Student: The target is a tetratricopeptide repeat protein from Gammaproteobacteria.

Target sequence: MSISTRTMLRLSLVGLLFLGACASSDGARKGAGSAQTMTRENAIRDVRVDTDEQEVAQLWDAAERARRENNDSVALRILYEALEIDPQSPILWSRSAEIQLDNEQPAQAENFAMRSNSFAKDNRALLHRNWMIIEHARNQRGDLLGVRSAHKKVQEYQAR

Starting minibinder: MSEFERAVEELLKMAEEIEEKLKEKGLPASREKRREAIKRYLRDNGGSFDVASAKLFILGVIAS

This is the structural model for those sequences.
Amino acid sequence: MSISTRTMLRLSLVGLLFLGACASSDGARKGAGSAQTMTRENAIRDVRVDTDEQEVAQLWDAAERARRENNDSVALRILYEALEIDPQSPILWSRSAEIQLDNEQPAQAENFAMRSNSFAKDNRALLHRNWMIIEHARNQRGDLLGVRSAHKKVQEYQAR
Amino acid sequence: MSEFERAVEELLKMAEEIEEKLKEKGLPASREKRREAIKRYLRDNGGSFDVASAKLFILGVIAS
């Protein structure tokens, strides 16, 4: 039984807020709370990262709005813009995979989910979701051996 | 030139533009095997392509 796209979106949003909930507001304050030399270097780096994170967050929100309006082509364009800023974001690649799965583009959905996995590190919740996408994409293509292989990975990350 | 080969050339031009944008931002960009990847993309997606989907595919091939 796969989780519905809307349910996965709500779980992803909660996870995204947990992972980056204070990043935009913390950059300058973290710099103020550390050793002065380290604070200056961190403050400069944090300002640049914070600006990119704010732009990506705004693009993410815009892509989500486009998807709710059934404008998947627009959503993919916006996600491309976000990925130009942060091409190693596993969340952006995973969302692009979900959209392509819904659009019956299983080769692209699998490709994007595998790309997301290559950046996911030890984010087990995201790896679990990506392997579910890959499993579904392989099923759409009729790759039955690949479905079994993907299901084993889904079980591996679900148990934790 | 066939429609397929025109689409390949169009996607290769798009890939050049994406690579230049990545280089301007100081991000890694790989050019290996992009012609064969583009040909496979067109065969898998039925000969027509959505521009956003194509750009995402190309970005994934080029960005490390």
């Amino acid at each position: 039984m796969s989780i519905s796209t809307r349910t996965m979106l709500r779980l992803s949003l909660v996870g995204l807020l947990f992972l980056g909930a204070c990043a935009s507001s913390d950059g300058a304050r973290k710099g103020a709370g550390s050793a002065q030399t380290m604070t200056r270097e961190n403050a400069i780096r944090d300002v640049r990262v914070d600006t990119d994170e704010q732009e990506v967050a705004q693009l993410w929100d815009a892509a989500e709005r486009a998807r709710r309006e059934n404008n998947d082509s627009v959503a993919l364009r916006i996600l491309y813009e976000a990925l130009e800023i942060d091409p190693q974001s596993p969340i952006l690649w995973s969302r692009s995979a979900e959209i392509q799965l819904d659009n019956e583009q299983p080769a692209q959905a699998e490709n994007f989910a595998m790309r997301s996995n290559s950046f996911a590190k030890d984010n087990r919740a995201l790896l679990h979701r990506n392997w579910m996408i890959i499993e579904h994409a392989r099923n759409q293509r009729g790759d039955l051996l690949g479905v079994r292989s993907a299901h084993k990975k889904v079980q591996e990350y679900q148990a934790r | 030139m066939s429609e397929f080969e025109r689409a390949v050339e169009e996607l290769l031009k798009m890939a050049e533009e994406i690579e230049e944008k990545l280089k301007e931002k100081g991000l890694p960009a790989s050019r290996e095997k992009r012609r064969e990847a583009i040909k496979r993309y067109l065969r898998d997606n039925g000969g027509s392509f959505d521009v956003a989907s194509a750009k995402l595919f190309i970005l994934g091939v080029i960005a490390s």

Tutor: All the structures and binding effects we discuss are computed predictions, not measurements.

Student: What does L59F do to the binder?

Tutor: It ranks worse than the starting design, which stays the running best. L59, in the binder's third helix, rests against target Y80, L83 and W93. With phenylalanine there is no reliable placement for the binder, which suggests that a rigid, larger ring fits this hydrophobic patch poorly.

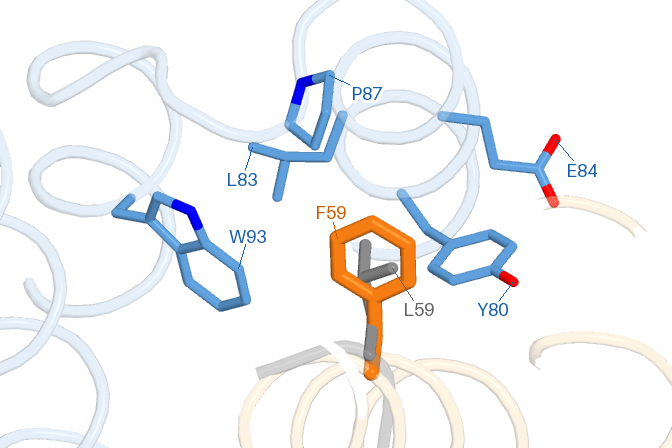
L59F beside target Y80, L83, E84, P87 and W93, with the old side chain gray, the new one orange and target residues blue. Here and below, any dashes link polar atoms that lie close in one sampled model; some don't hold up in repeat predictions, and the text doesn't count them.

Student: And K55V, in the same helix?

Tutor: This variant underperforms badly in silico and is dropped. K55 lies against target Y80, and with valine the binding pose becomes uncertain. Lysine's long, flexible hydrocarbon stem may cover the ring in a way valine cannot.

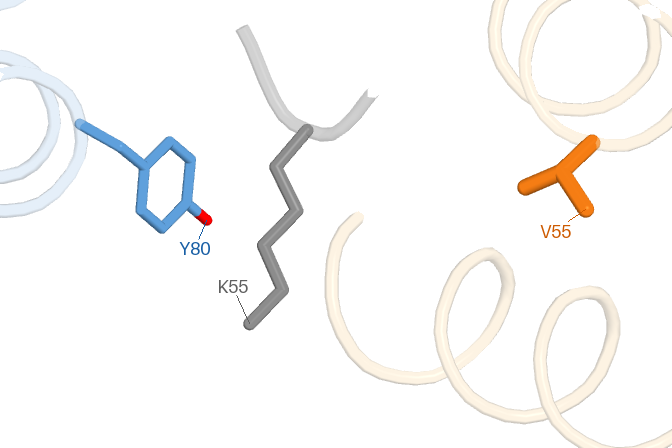
K55V near target Y80, with the variant laid onto the earlier design's pose.

Student: What about A52I?

Tutor: It is predicted to strengthen binding greatly and becomes the running best. Near the start of the third helix, isoleucine touches target L76 and R77 just as alanine does, but probably buries more surface against the leucine and the arginine's stem. The gain comes even though binder I18 loses contact with target Y80.

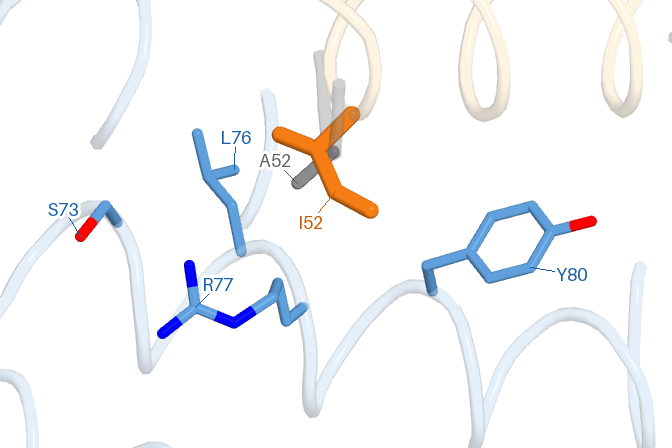
A52I among target S73, L76, R77 and Y80.

Student: With I52 in place, how does L56Q fare?

Tutor: It ranks far lower, so leucine stays. L56 nestles among target L76, Y80 and F112, whereas glutamine only grazes target L76, Q100 and F112. A polar amide is probably a poor substitute in such greasy surroundings.

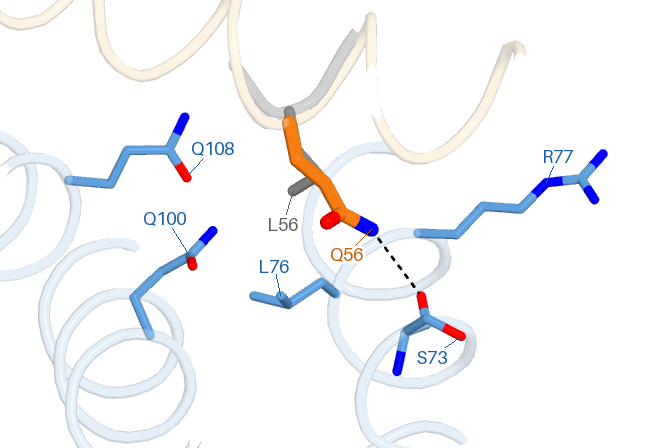
L56Q with target S73, L76, R77, Q100 and Q108, the old binder laid onto the new pose.

Student: What happens with its neighbor, F57V?

Tutor: That mutation is predicted to be beneficial and joins the running best. Phenylalanine leans on target N111, while valine meets target F112, a more hydrophobic partner. Binder L56 also trades target L76 for W93, and binder D44 reaches target A107, so the smaller side chain may let the helix settle differently.

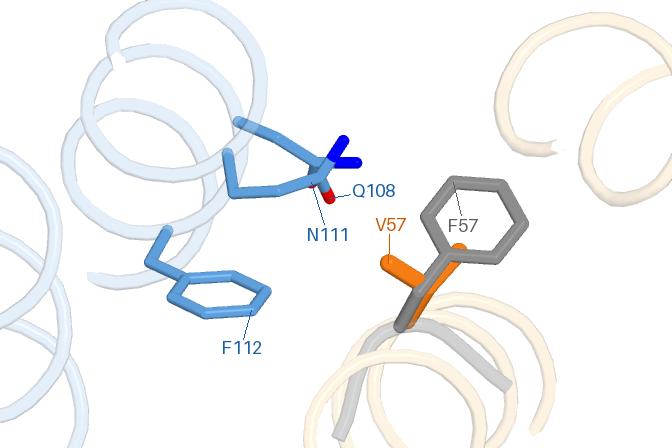
F57V beside target Q108, N111 and F112.

Student: And A63W, at the end of that helix?

Tutor: It ranks much worse and is discarded. A63 touches target P87 and hydrogen-bonds through its backbone to target Q88. Tryptophan touches both, but the hydrogen bond disappears and binder L27 loses P87. The bulky ring seems to crowd this target loop.

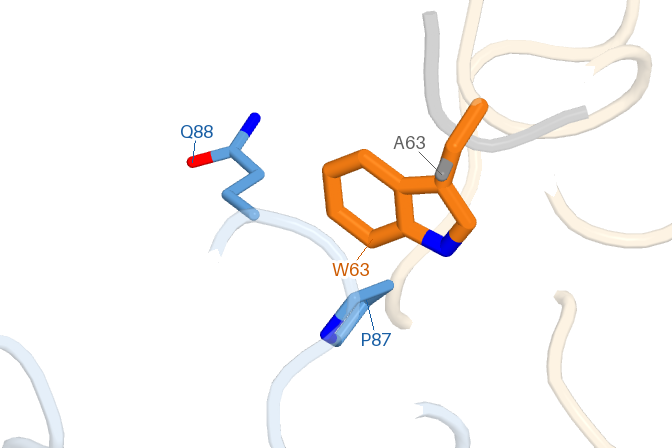
A63W next to target P87 and Q88.

Student: What about K13E, M14I and E16D together?

Tutor: They are predicted to weaken binding sharply, and none is kept. These first-helix positions make no lasting target contact before or after, so contacts don't explain the result. Aspartate's low helix propensity or the added negative charge might matter, but no single mutation can be blamed.

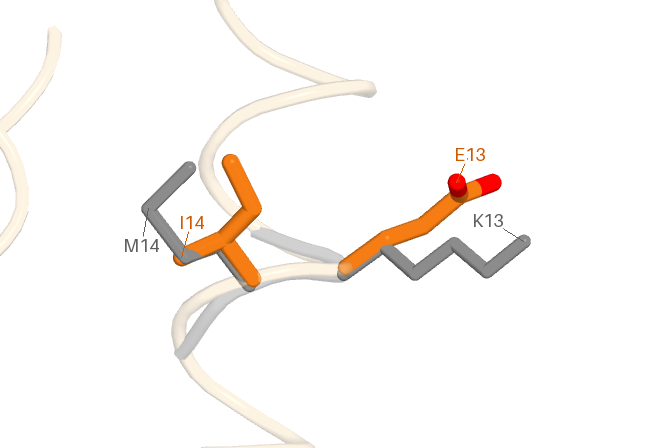
K13E and M14I, with no target residue close enough to be drawn.

Student: How does a variant with Y41F, I52F and G60K compare?

Tutor: It ranks lower, leaving the running best unchanged. In the second helix, F41 keeps tyrosine's contact with target Q108. F52 adds target Y80 to L76 and R77. K60 replaces glycine's backbone hydrogen bond to target R115 with contacts to target W93, N111 and R115, including a hydrogen bond to N111. Binder S53 gains a hydrogen bond to target Q100, and binder A63 switches its own from target Q88 to R115. Extra contacts evidently don't guarantee a better fit, though the culprit is unclear.

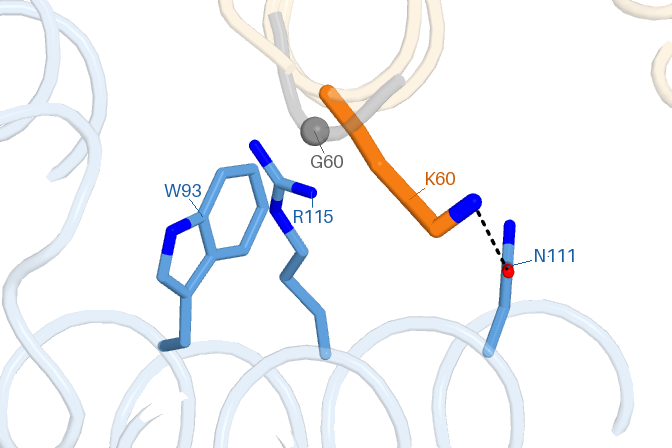
G60K with target W93, N111 and R115.

Student: What does L56V do?

Tutor: It underperforms heavily in silico and is set aside. Valine retains leucine's partners, target Y80, W93 and F112, and adds L76, while binder A63 loses its hydrogen bond to target Q88. Taken with L56Q, this suggests that the site needs leucine's size and shape as well as its hydrophobicity.

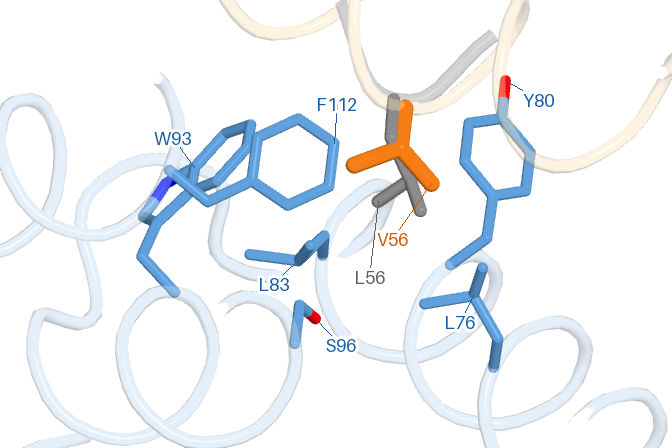
L56V among target L76, Y80, L83, W93, S96 and F112.

Student: And K21R, D44P and A63E in combination?

Tutor: The variant ranks far worse and is not adopted. Binder K21 loses its salt bridge to target E84, position 44 leaves target A107, and position 63 leaves target P87 and Q88. The whole pose shifts, and binder L27 comes off P87 too. Proline could disrupt the second helix, but these effects can't be separated.

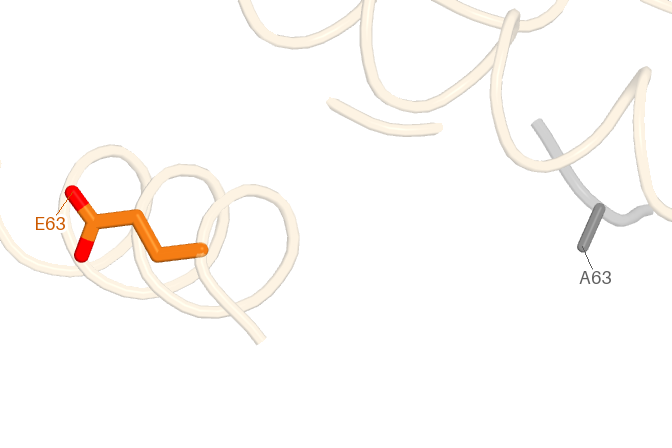
A63E, with the old binder laid onto the new pose and no target residue close enough to be drawn.

Student: What about L27I, in the loop after the first helix?

Tutor: It is predicted to be strongly deleterious, so L27 remains. Leucine sits against target P87, which isoleucine merely brushes, perhaps because it branches closer to the backbone. Elsewhere, binder N45 gains a hydrogen bond to target Q108, but binder Y41 loses that residue, and binder R40 approaches target R115, a potentially repulsive pairing.

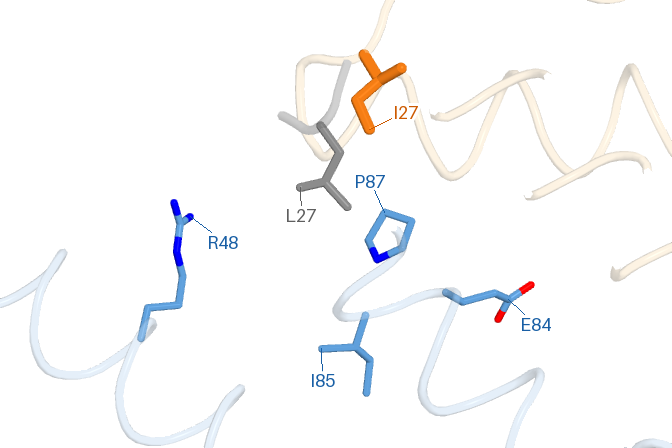
L27I with target R48, E84, I85 and P87.

Student: How do M14I, P28S and S53T fare together?

Tutor: This variant outperforms the running best in silico and replaces it. Position 14 stays out of contact, and position 28 gives up a faint touch on target Q88. S53 only skims target Q100 and F112, whereas T53 hydrogen-bonds to Q100 and rests against target Q108. Binder K25 also gains target P87, and binder L59 gains target E84. Threonine's hydroxyl and methyl offer a plausible explanation, but its contribution isn't isolated.

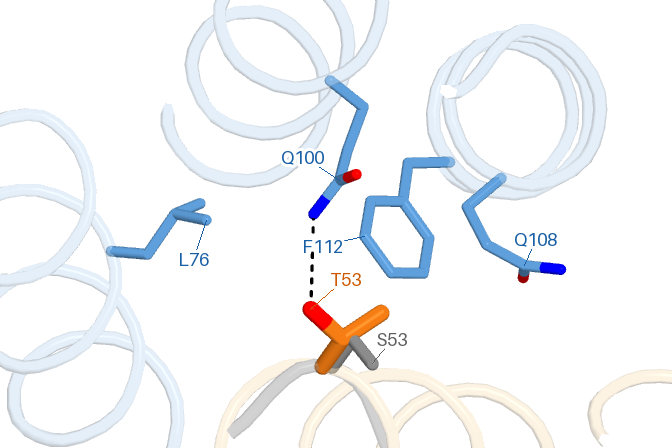
S53T among target L76, Q100, Q108 and F112.

Student: From that design, what does L27H do?

Tutor: It is predicted to be neutral and isn't carried forward. Histidine keeps leucine's contact with target P87 and adds Q88, while binder K25 loses P87. Compared with L27I, this suggests that reaching the proline matters more than being aliphatic.

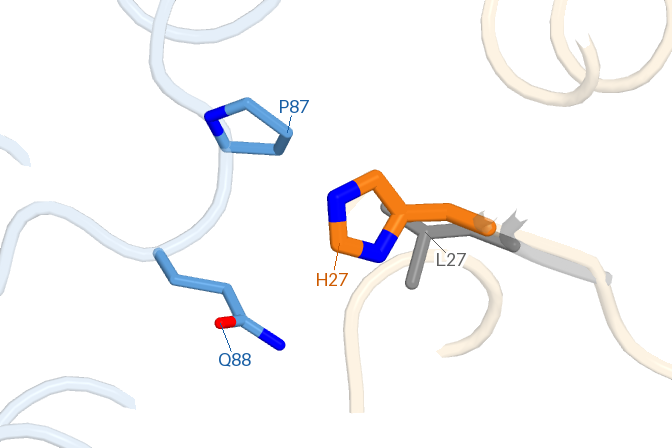
L27H beside target P87 and Q88.

Student: And A63S?

Tutor: It ranks about the same, so alanine stays. Serine preserves the contact with target P87 and the backbone hydrogen bond to target Q88, and adds a hydrogen bond to P87's backbone. Binder L59 loses target E84 and P87, possibly offsetting that. A small residue seems to fit here where tryptophan does not.

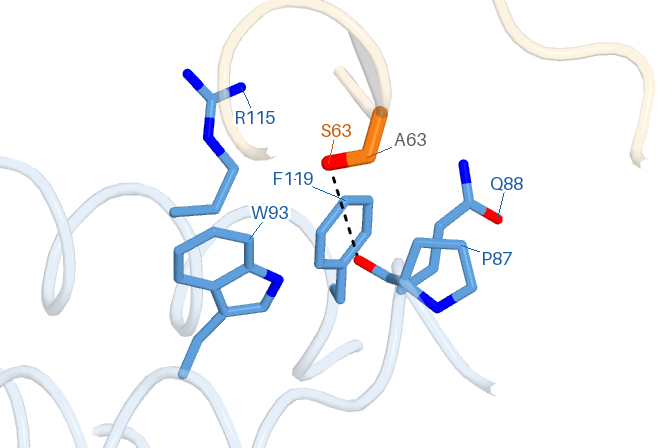
A63S with target P87, Q88, W93, R115 and F119.

Student: What happens with K55I, L56W and G60Q?

Tutor: The combination ranks far lower and is dropped. In the running best, K55 covers target Y80, L56 meets target Y80, W93 and F112, and G60's backbone bonds to target R115. The variant has no dependable pose, so its contacts can't be read. Positions 55 and 56 are suspects, given their earlier sensitivity.

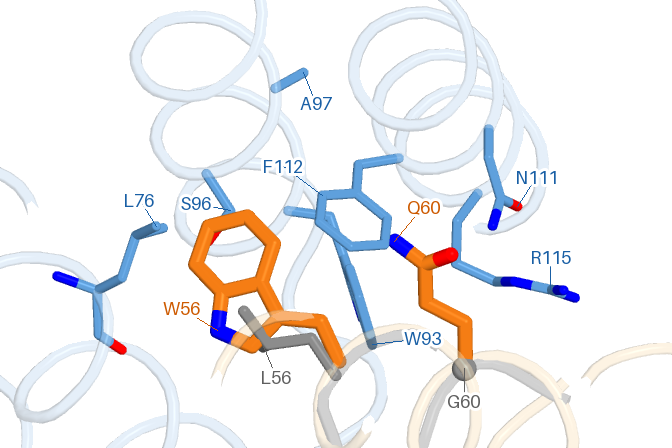
L56W and G60Q with target L76, W93, S96, A97, N111, F112 and R115, the variant laid onto the earlier design's pose.

Student: What about G60Q alone?

Tutor: Its rank is essentially unchanged, and glycine is retained. Glutamine keeps the backbone hydrogen bond to target R115 and lies along target W93, F112 and R115, while binder L59 loses target E84 and P87. There is apparently room for a side chain, which points to K55I, L56W or both in the previous variant.

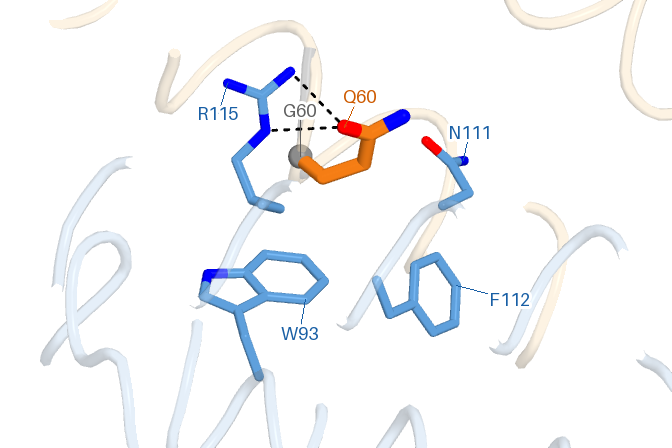
G60Q beside target W93, N111, F112 and R115.

Student: And K25L, at the end of the first helix?

Tutor: It makes little difference in silico, and the running best stands. Lysine touches target I85 and P87 and hydrogen-bonds to I85's backbone. Leucine keeps only P87, so the I85 interactions look dispensable.

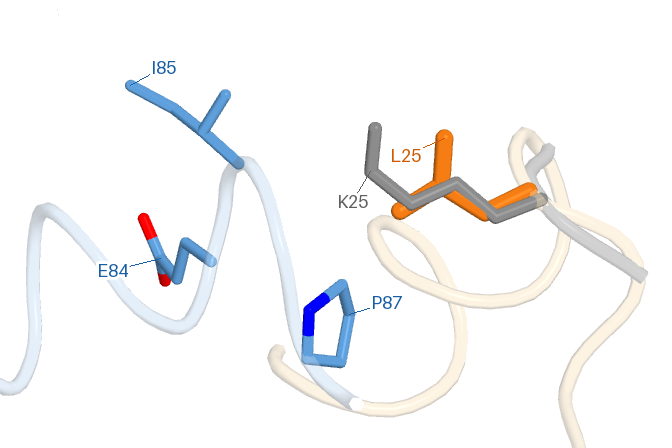
K25L near target E84, I85 and P87.

Student: How about I18A, K21G and K55Y?

Tutor: Together they are predicted to weaken binding severely and are not kept. Position 18 only grazes target Y80 either way, G21 loses the salt bridge to target E84, and Y55 still contacts Y80. Binder L59 loses target E84 and P87. The missing salt bridge, a less stable first helix or a poorly fitting tyrosine could each contribute.

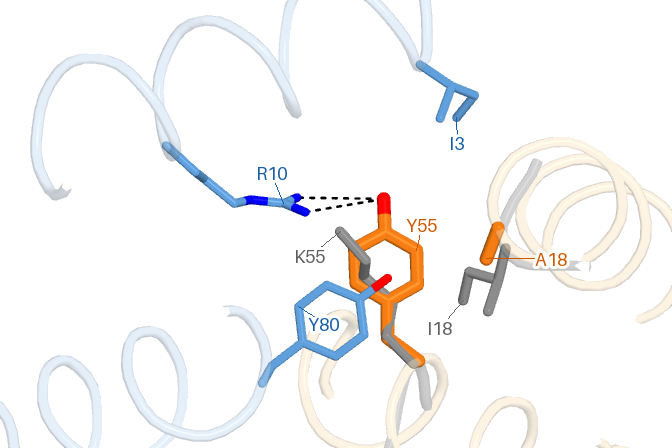
K55Y and I18A with target I3, R10 and Y80, the old binder laid onto the new pose.

Student: Which design comes out best overall?

Tutor: The one carrying M14I, P28S, A52I, S53T and F57V. It ranks far better than the start, and its interface is predicted with confidence.

Final sequence: MSEFERAVEELLKIAEEIEEKLKEKGLSASREKRREAIKRYLRDNGGSFDVITAKLVILGVIAS

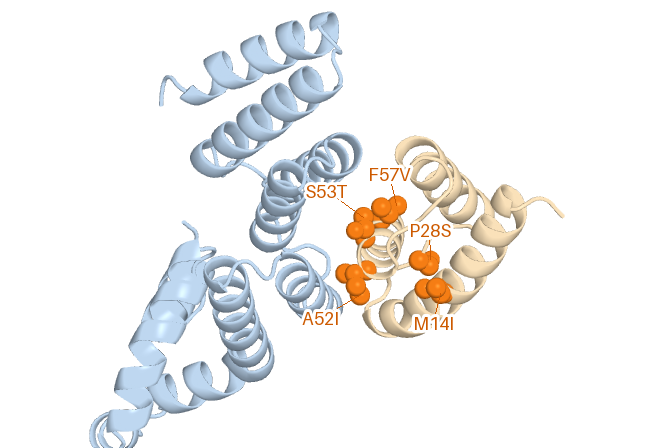
The final complex, with the target pale blue, the binder pale orange and side chains that differ from the start shown as orange spheres.

Student: So what does this target want from a binder?

Tutor: The predictions favor a helix laying closely fitted hydrophobic side chains across target L76, Y80, L83, W93 and F112. On the binder, that means isoleucine at 52, leucines at 56 and 59, valine rather than phenylalanine at 57, and lysine at 55 against target Y80.

Around that core, they favor a small residue at binder position 63 and leucine or histidine at 27, both meeting target P87. Binder T53 bonding to target Q100 and binder K21 pairing with target E84 appear in the best design, though neither is tested alone. Binder position 25 tolerates leucine, and 60 tolerates glutamine, which preserves the backbone bond to target R115.

The changes to avoid are a polar or shorter residue at 56, valine at 55, isoleucine at 27 and bulky rings at 59 or 63. Throughout, the predictions appear to reward fit more than added contacts.